Substitutions in a nanobody against an aphid DUF4806 protein

The target was a DUF4806 domain-containing protein from aphids of the subfamily Aphidinae. Its site was a mostly helical surface with a few loop residues, and the binder was a nanobody (VHH) that approached it with all three variable loops, CDR1, CDR2 and CDR3.

Target sequence: MAQRMEIIESRLENIPSYDISNFNNNDSSLIDRDFNISLDNLIDLEIFEEKISGSKEFRTQLVNKLSYIGGKHVKAMVKRVMGKLFKDELLKDFSYTGKKGKKKFCSLGCTSVIFDAVKKQNKFQNSSQNEMEEIIKYVLAQAPFNLKRISDKNFSA

Starting nanobody sequence: QVQLQESGGGLVQAGGSLRLSCAASGRTFSIRTMGWFRQAPGKEREFVAAIRLSGGKTYDADSVKGRFAISRDNAKNTVYLQMNSLKPEDTAVYYCAALLRILDYDDPDAVDYWGQGTQVTVSS

The predicted pose of the binder on its target:
């Protein structure tokens, strides 16, 4: 548990930290920097979620770092943030409201972190939560299909 | 190894209030979530409320939202269920639950430890 959290925290510490007031319009290279938290299993999600719940400082740092991902519009930013936090191997087990047989994404601390990170962008501060929820629903719905396409490509009969 | 002891059940008139308590003992440092489920005669055990012990985030079933509130003391080994505006349909055996994880807090099959249950009866 502690060793796994140290690995996750190390990945988080590699995300660039910029003052949002200094962010300029042409800094798309910073948005595209190669970092991933890359949660791919329920055990790591449990650890991550417990850290979010138990440390206001950790949550604030996470929101700030994710806000720097940015995007051209809300849909692009939500998709990018989701892709940096989660792998499809994890997302396939979730639906937004927890349909039969799937876990609830809407009850995660990560969900509120995503909303706060998007709204921390000045141009998105008035974004509709319903719009962000619909984008998350779409990303979750695609995860099993993304994995099937990858699996079909890797199978060499 | 965890033992859960419920208290505070009883008979109450509709519109009244009760406060249930659940004290955890044993190897309690591993508990991540505590909560309450209930079971009416002839029904399956259903989720009522839960609290993450780290940070205190709470969850309520839609059927009790606004009427019931889960909380815990500073010792973090005791949780409470404040039940207000009680209705006859709230009549059930209420079970304390402890989970070693924070996901699946509303799934009775994910519960690691159960209390013995306390009867709550709401008369009209």
């Amino acid at each position: 548990m502690a060793q796994r959290m140290e690995i996750i925290e190390s990945r988080l510490e590699n995300i660039p930290s910029y003052d949002i007031s200094n962010f300029n319009n042409n800094d798309s290279s910073l948005i595209d920097r190669d970092f991933n938290i890359s949660l791919d299993n329920l055990i790591d999600l449990e650890i991550f979620e417990e850290k979010i719940s138990g440390s206001k400082e950790f949550r604030t740092q996470l929101v700030n770092k994710l806000s720097y991902i940015g995007g051209k519009h809300v849909k692009a930013m939500v998709k990018r943030v989701m892709g940096k936090l989660f792998k499809d191997e994890l997302l396939k087990d979730f639906s937004y409201t927890g349909k039969k047989g799937k876990k609830k994404f809407c009850s995660l601390g990560c969900t509120s972190v995503i909303f706060d990170a998007v709204k921390k962008q000045n141009k998105f501060q008035n974004s509709s939560q319903n719009e962000m929820e619909e984008i998350i629903k779409y990303v979750l719905a695609q995860a099993p299909f993304n994995l099937k396409r990858i699996s079909d490509k890797n199978f060499s009969a | 190894q965890v033992q859960l002891q419920e208290s505070g059940g009883g008979l109450v008139q509709a519109g009244g209030s009760l406060r249930l308590s659940c004290a955890a003992s044993g190897r309690t440092f591993s508990i991540r979530t505590m909560g309450w489920f209930r079971q009416a005669p002839g029904k399956e055990r259903e989720f009522v409320a839960a609290i993450r012990l780290s940070g205190g985030k709470t969850y309520d079933a839609d059927s009790v939202k606004g009427r019931f509130a889960i909380s815990r003391d500073n010792a973090k080994n005791t949780v409470y269920l404040q039940m207000n505006s009680l209705k006859p349909e709230d009549t059930a055996v209420y079970y304390c639950a402890a989970l070693l994880r924070i996901l699946d807090y509303d799934d009775p099959d994910a519960v690691d430890y159960w209390g013995q249950g306390t009867q709550v009866t709401v008369s009209s």

Residues are numbered sequentially along each chain, not by an antibody scheme. On the target, a helical stretch presented the acidic E46, E49 and E50, with L42, L45 and S53 nearby. The site also included the basic loop residues K103 and K104, along with S107 and, from near the N terminus, R4 and R11.

All structures and binding outcomes described here were predicted by computation, not measured. In each round, a script made a substitution in the best design so far, and the variant was compared with that design.

Round 1. The substitution D104->W put a bulky tryptophan in CDR3, in place of an aspartate that formed a salt bridge with target K103. It was computed to be strongly unfavorable, and the starting design was retained. The variant could not be placed reliably on the target, so its contacts were unknown. Losing the negative charge beside the lysine probably mattered, although the added bulk may also have contributed.

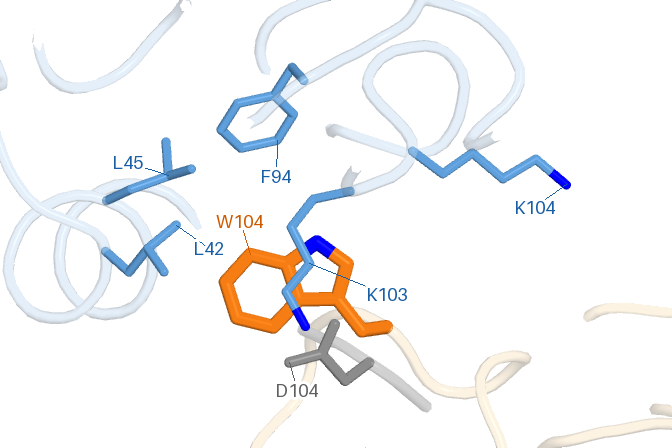
D104->W is shown near target L42, L45, F94, K103 and K104, with the old side chain in gray, the new one in orange and target residues in blue. Throughout, dashed lines are the polar contacts of just the one model drawn; only those that persist from model to model count as bonds in the text.

Round 2. In CDR2, R52->Y replaced an arginine that made a salt bridge with target E49 and a hydrogen bond to S53. The change was computed to be highly unfavorable and was discarded. No trustworthy model of the complex emerged. Tyrosine can donate a hydrogen bond, but it is neutral and less flexible, so it probably could not stand in for arginine beside the glutamate.

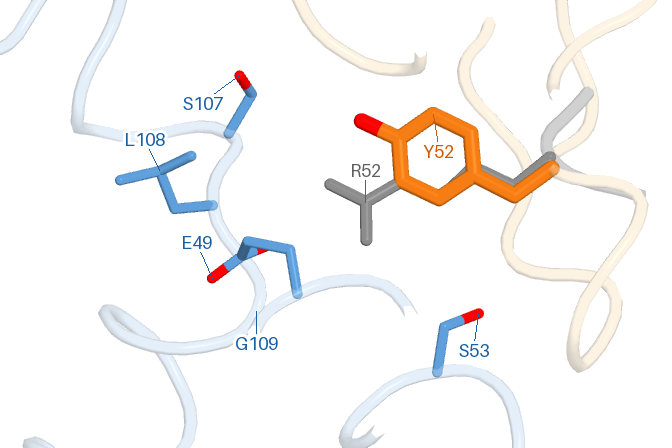
R52->Y is shown with target E49, S53, S107, L108 and G109.

Round 3. S54->I, in CDR2, replaced a serine that only grazed target E50, S53 and G54. This was computed to be favorable, and I54 was carried forward. The isoleucine brushed the same residues just as lightly, while binder L103 stopped resting against target L45. A larger nonpolar side chain might cover more surface, but the contacts did not explain the gain.

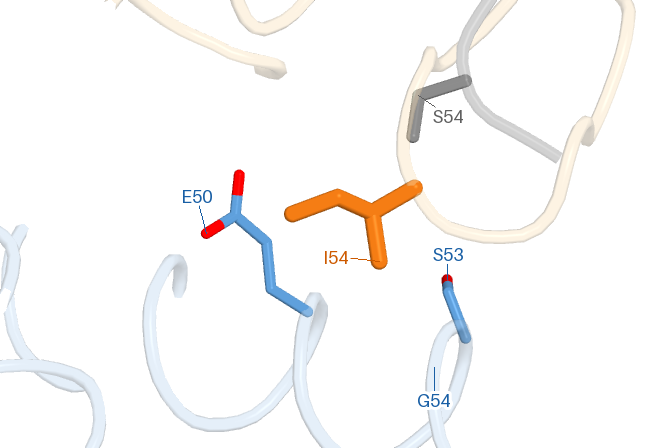
S54->I is shown beside target E50, S53 and G54.

Round 4. The CDR3 aspartate changed by D106->W had formed a salt bridge with target K104. Computed to be unfavorable by a wide margin, the substitution was dropped. The nanobody had no dependable placement. As at binder position 104, a large neutral ring had replaced a small acid, which suggested that the target's neighboring lysines were each best met by a compact, negatively charged partner.

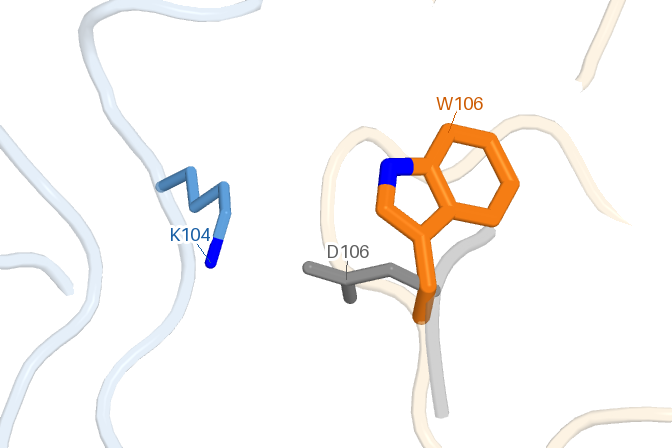
D106->W is overlaid on the earlier design's pose beside target K104.

Round 5. R101->Y exchanged a CDR3 arginine that lay against target E46 for tyrosine. The result was computed to be strongly unfavorable, so arginine stayed. The predicted complex was too uncertain to show what tyrosine touched. One possibility was that a rigid aromatic ring fitted poorly in a space that had accommodated a flexible chain.

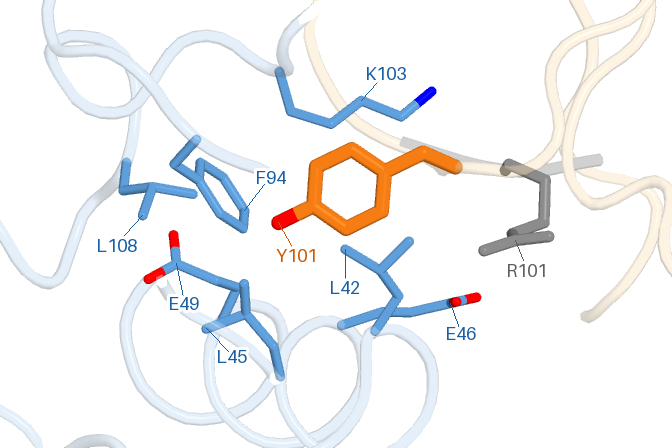
R101->Y is shown with target residues including L42, L45, E46 and E49.

Round 6. With L103->N, a CDR3 leucine that rested against target E46 became a polar residue of similar size. This was computed to be very unfavorable, and leucine was kept. No clear binding arrangement was predicted. Because the target offered nonpolar L42 and L45 nearby, an amide may have been shielded from water there without finding enough hydrogen-bond partners.

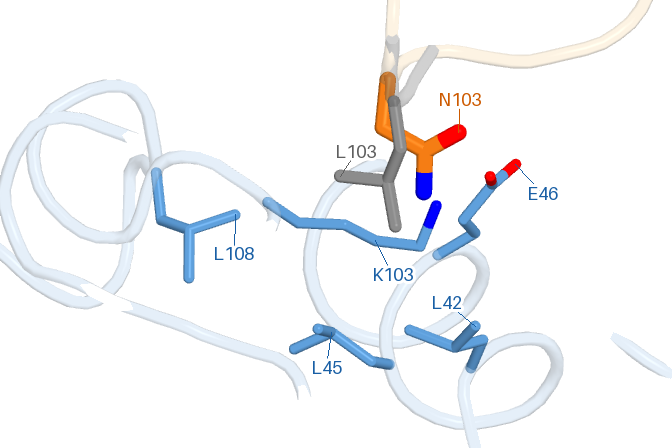
L103->N is overlaid on the earlier design's pose with target L42, L45, E46, K103 and L108.

Round 7. In CDR1, R32->H altered the arginine that formed a salt bridge with target E50. Histidine was computed to be strongly unfavorable and was not adopted. The variant's position on the target was unresolved. Histidine is shorter than arginine and mostly uncharged at neutral pH, so it probably lacked both the reach and the charge to pair with E50.

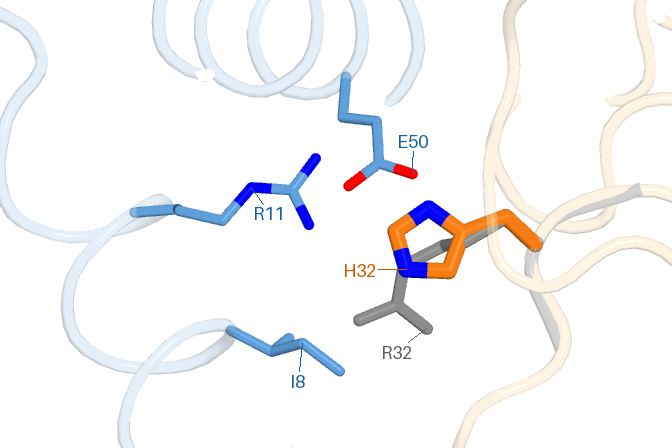
R32->H is overlaid on the earlier design's pose near target I8, R11 and E50.

Round 8. L103->R put a positive charge at the CDR3 position where leucine lay against target E46. It was computed to be highly unfavorable, and leucine again remained. Although arginine can pair with glutamate, no reliable complex was obtained. Together with the asparagine result, this suggested that the position needed a nonpolar side chain of moderate size, despite its acidic neighbor.

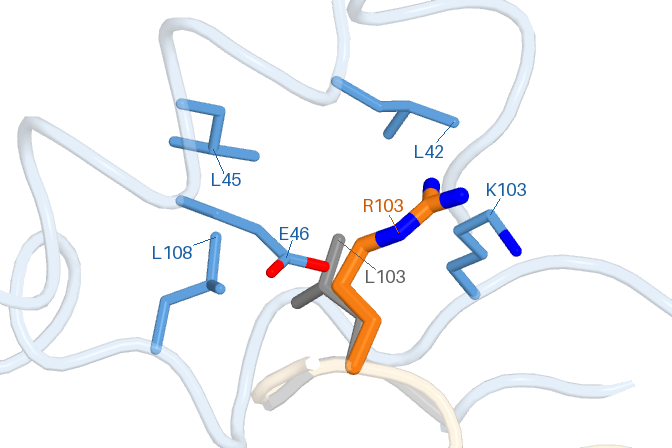
L103->R is overlaid on the earlier design's pose among target L42, L45, E46, K103 and L108.

Round 9. R32->L placed a hydrophobic residue in CDR1, where arginine paired with target E50. The computed effect was strongly unfavorable, leaving R32 in place. There was no credible pose from which to read new contacts. Neither histidine nor leucine had substituted for arginine, which pointed to a need for a long, positively charged side chain.

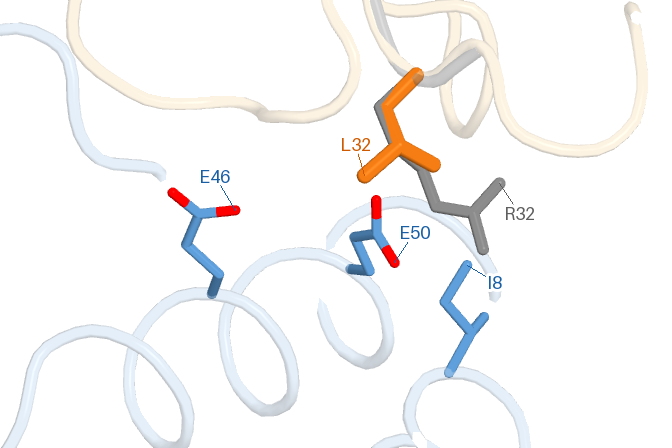
R32->L is overlaid on the earlier design's pose with target I8, E46 and E50.

Round 10. S30->P changed a CDR1 serine that had no consistent contact with the target. It was computed to be roughly neutral, and the best design so far kept its serine. Proline made no lasting contact either. The loop apparently tolerated a more constrained backbone at a position that contributed little to the interface.

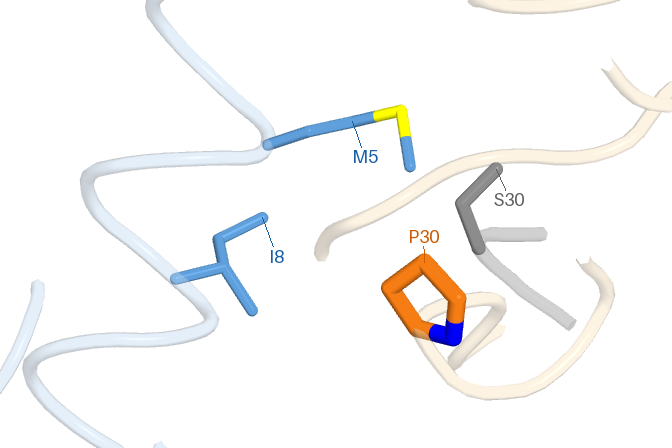
S30->P is shown with target M5 and I8.

Round 11. In CDR2, K57->Y replaced a lysine that made only glancing contact with target S107. The substitution was computed to be favorable, and Y57 joined I54 in the best design so far. The tyrosine settled against target S53, while binder I54 now lay against E50 and hydrogen-bonded through its backbone to S53. Binder R52 traded its hydrogen bond to S53 for one to the backbone of target E49. The ring probably helped seat CDR2 more snugly on the helix.

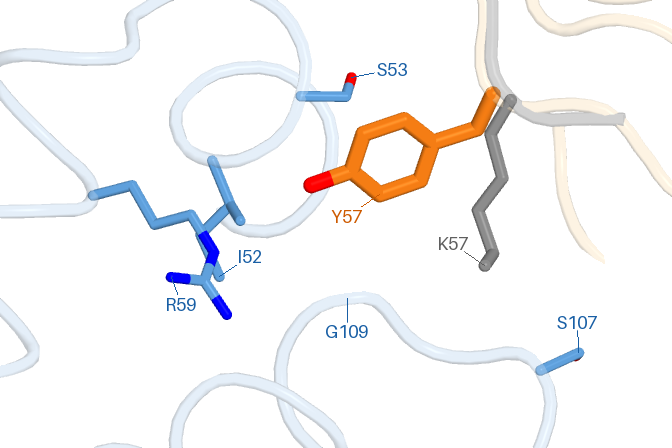
K57->Y is shown with target I52, S53, R59, S107 and G109.

Round 12. I102->Y enlarged a CDR3 residue that nestled against target E46, E49 and E50 and made a backbone hydrogen bond to E46. This was computed to be strongly unfavorable, so isoleucine was retained. Tyrosine preserved the contacts with E46 and E50 but lost E49. Binder R52 moved its hydrogen bond from the E49 backbone to S53, and I54 lost its backbone bond to S53. Despite some added packing by binder R32 and I54, the longer ring seemed to fit the helix less well and to disturb CDR2.

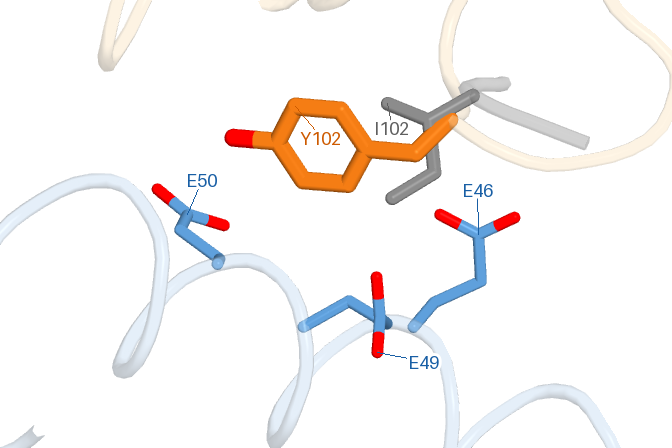
I102->Y is shown against target E46, E49 and E50.

Round 13. R101->L replaced the CDR3 arginine, which by now lay against target R4 and E46, forming a salt bridge with E46 while sitting near the like charge of R4. Leucine was computed to make little difference and was not carried forward. It touched target R4, I7 and E46, and hydrogen bonds appeared from binder R52 to target S53 and from binder Y105 to target S107. These contacts and the relief of repulsion may have offset the lost salt bridge.

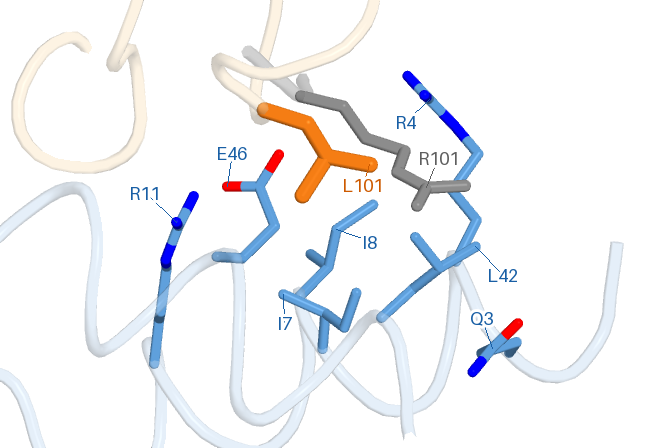
R101->L is shown with target residues including R4, I7, L42 and E46.

Round 14. R101->E reversed the charge of the same arginine, next to target R4 and E46. The reversal was computed to be highly unfavorable and was rejected. The complex could not be modelled with confidence. Any attraction to R4 may have been outweighed by repulsion from E46. Across its variants, the position seemed to accept a positive or an aliphatic side chain, but not the acid or aromatic ring tried.

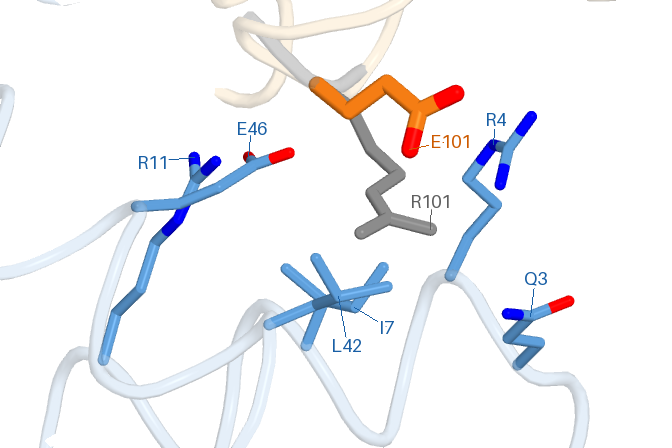
R101->E is overlaid on the earlier design's pose with target residues including R4, R11 and E46.

Round 15. Y105->G removed the CDR3 side chain that leaned on target S107. Its removal was computed to be strongly unfavorable, and tyrosine stayed. Glycine made no persistent contact, and the nanobody shifted on the target. Binder Y57 moved from target S53 to S107, and although R52 regained a hydrogen bond to S53, I54 and Y59 lost theirs to S53 and S107, respectively. The ring at 105 probably braced the interface, and glycine may also have loosened the loop.

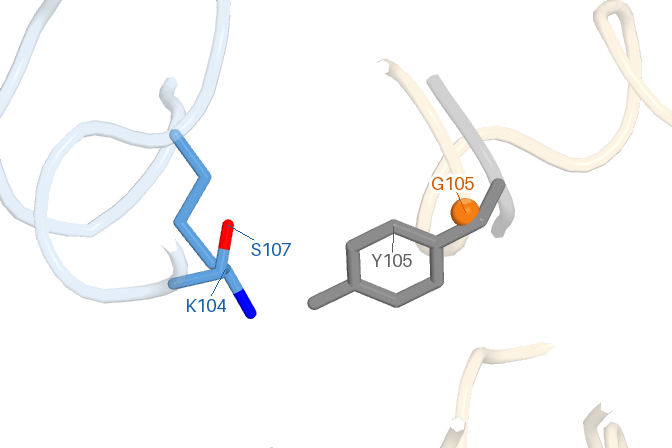
Y105->G is shown beside target K104 and S107.

Round 16. Y105->W offered a larger aromatic ring where tyrosine met target S107. The outcome was computed to be about neutral, so the best design so far was unchanged. Tryptophan touched target K104 as well as S107, and binder Y57 gained contact with target G109. Either ring apparently provided the support that glycine could not, while the extra contacts brought no clear predicted benefit.

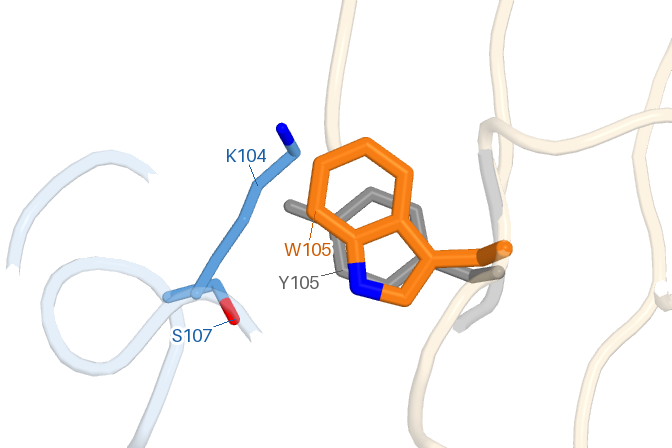
Y105->W is shown with target K104 and S107.

Round 17. Y57->N put a small amide in place of the CDR2 tyrosine that rested on target S53. It was computed to be unfavorable, and tyrosine was kept. Asparagine hydrogen-bonded to S53, but binder I54 lost its backbone bond to that residue, and binder R52 switched its hydrogen bond from the target's E49 backbone back to S53. Since tyrosine had outperformed both lysine and asparagine, a broad packing surface probably mattered more here than a polar contact.

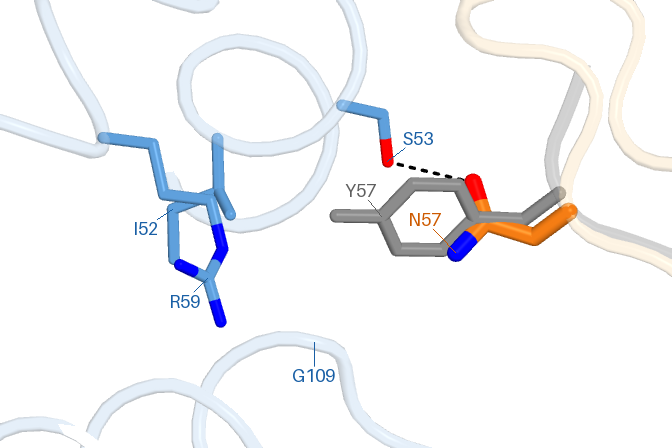
Y57->N is shown with target I52, S53, R59 and G109.

The best design overall carried S54->I and K57->Y, both in CDR2. It was computed to be far more favorable than the starting nanobody, and its interface was predicted with confidence.

Final nanobody sequence: QVQLQESGGGLVQAGGSLRLSCAASGRTFSIRTMGWFRQAPGKEREFVAAIRLIGGYTYDADSVKGRFAISRDNAKNTVYLQMNSLKPEDTAVYYCAALLRILDYDDPDAVDYWGQGTQVTVSS

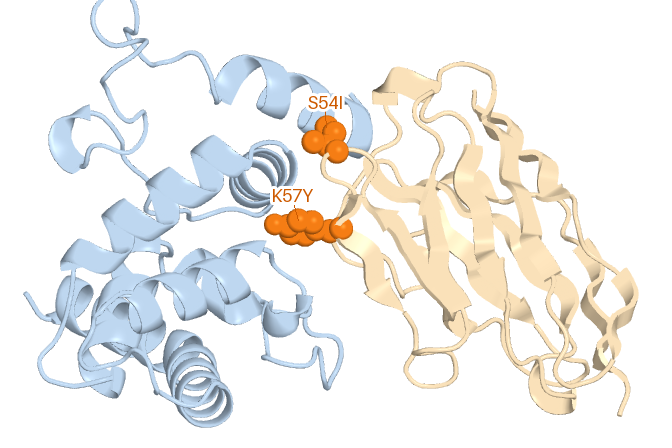
The whole final complex is shown with the target in pale blue, the binder in pale orange and the side chains changed by S54->I and K57->Y as orange spheres.

For this target, the predictions favored a binder that matched both charged regions of the site. Binder R32 and R52 supplied long, positive side chains for target E50 and E49, while binder D104 and D106 supplied small acids for target K103 and K104. Beside target E46, they favored the moderately sized aliphatic residues I102 and L103. Near target S107, an aromatic ring at binder position 105 was preferred, with tyrosine and tryptophan about equal. Binder Y59 also contacted S107, but was never varied.

The predicted gains came from isoleucine at binder position 54 and tyrosine at 57, where the original residues had made only light contact. Position 101 accepted arginine or leucine, and position 30 accepted serine or proline. The predictions argued against giving up the salt bridges at 32, 52, 104 and 106, and against tyrosine at 101 or 102, an acid at 101, a polar or charged residue at 103, a small amide at 57 and glycine at 105.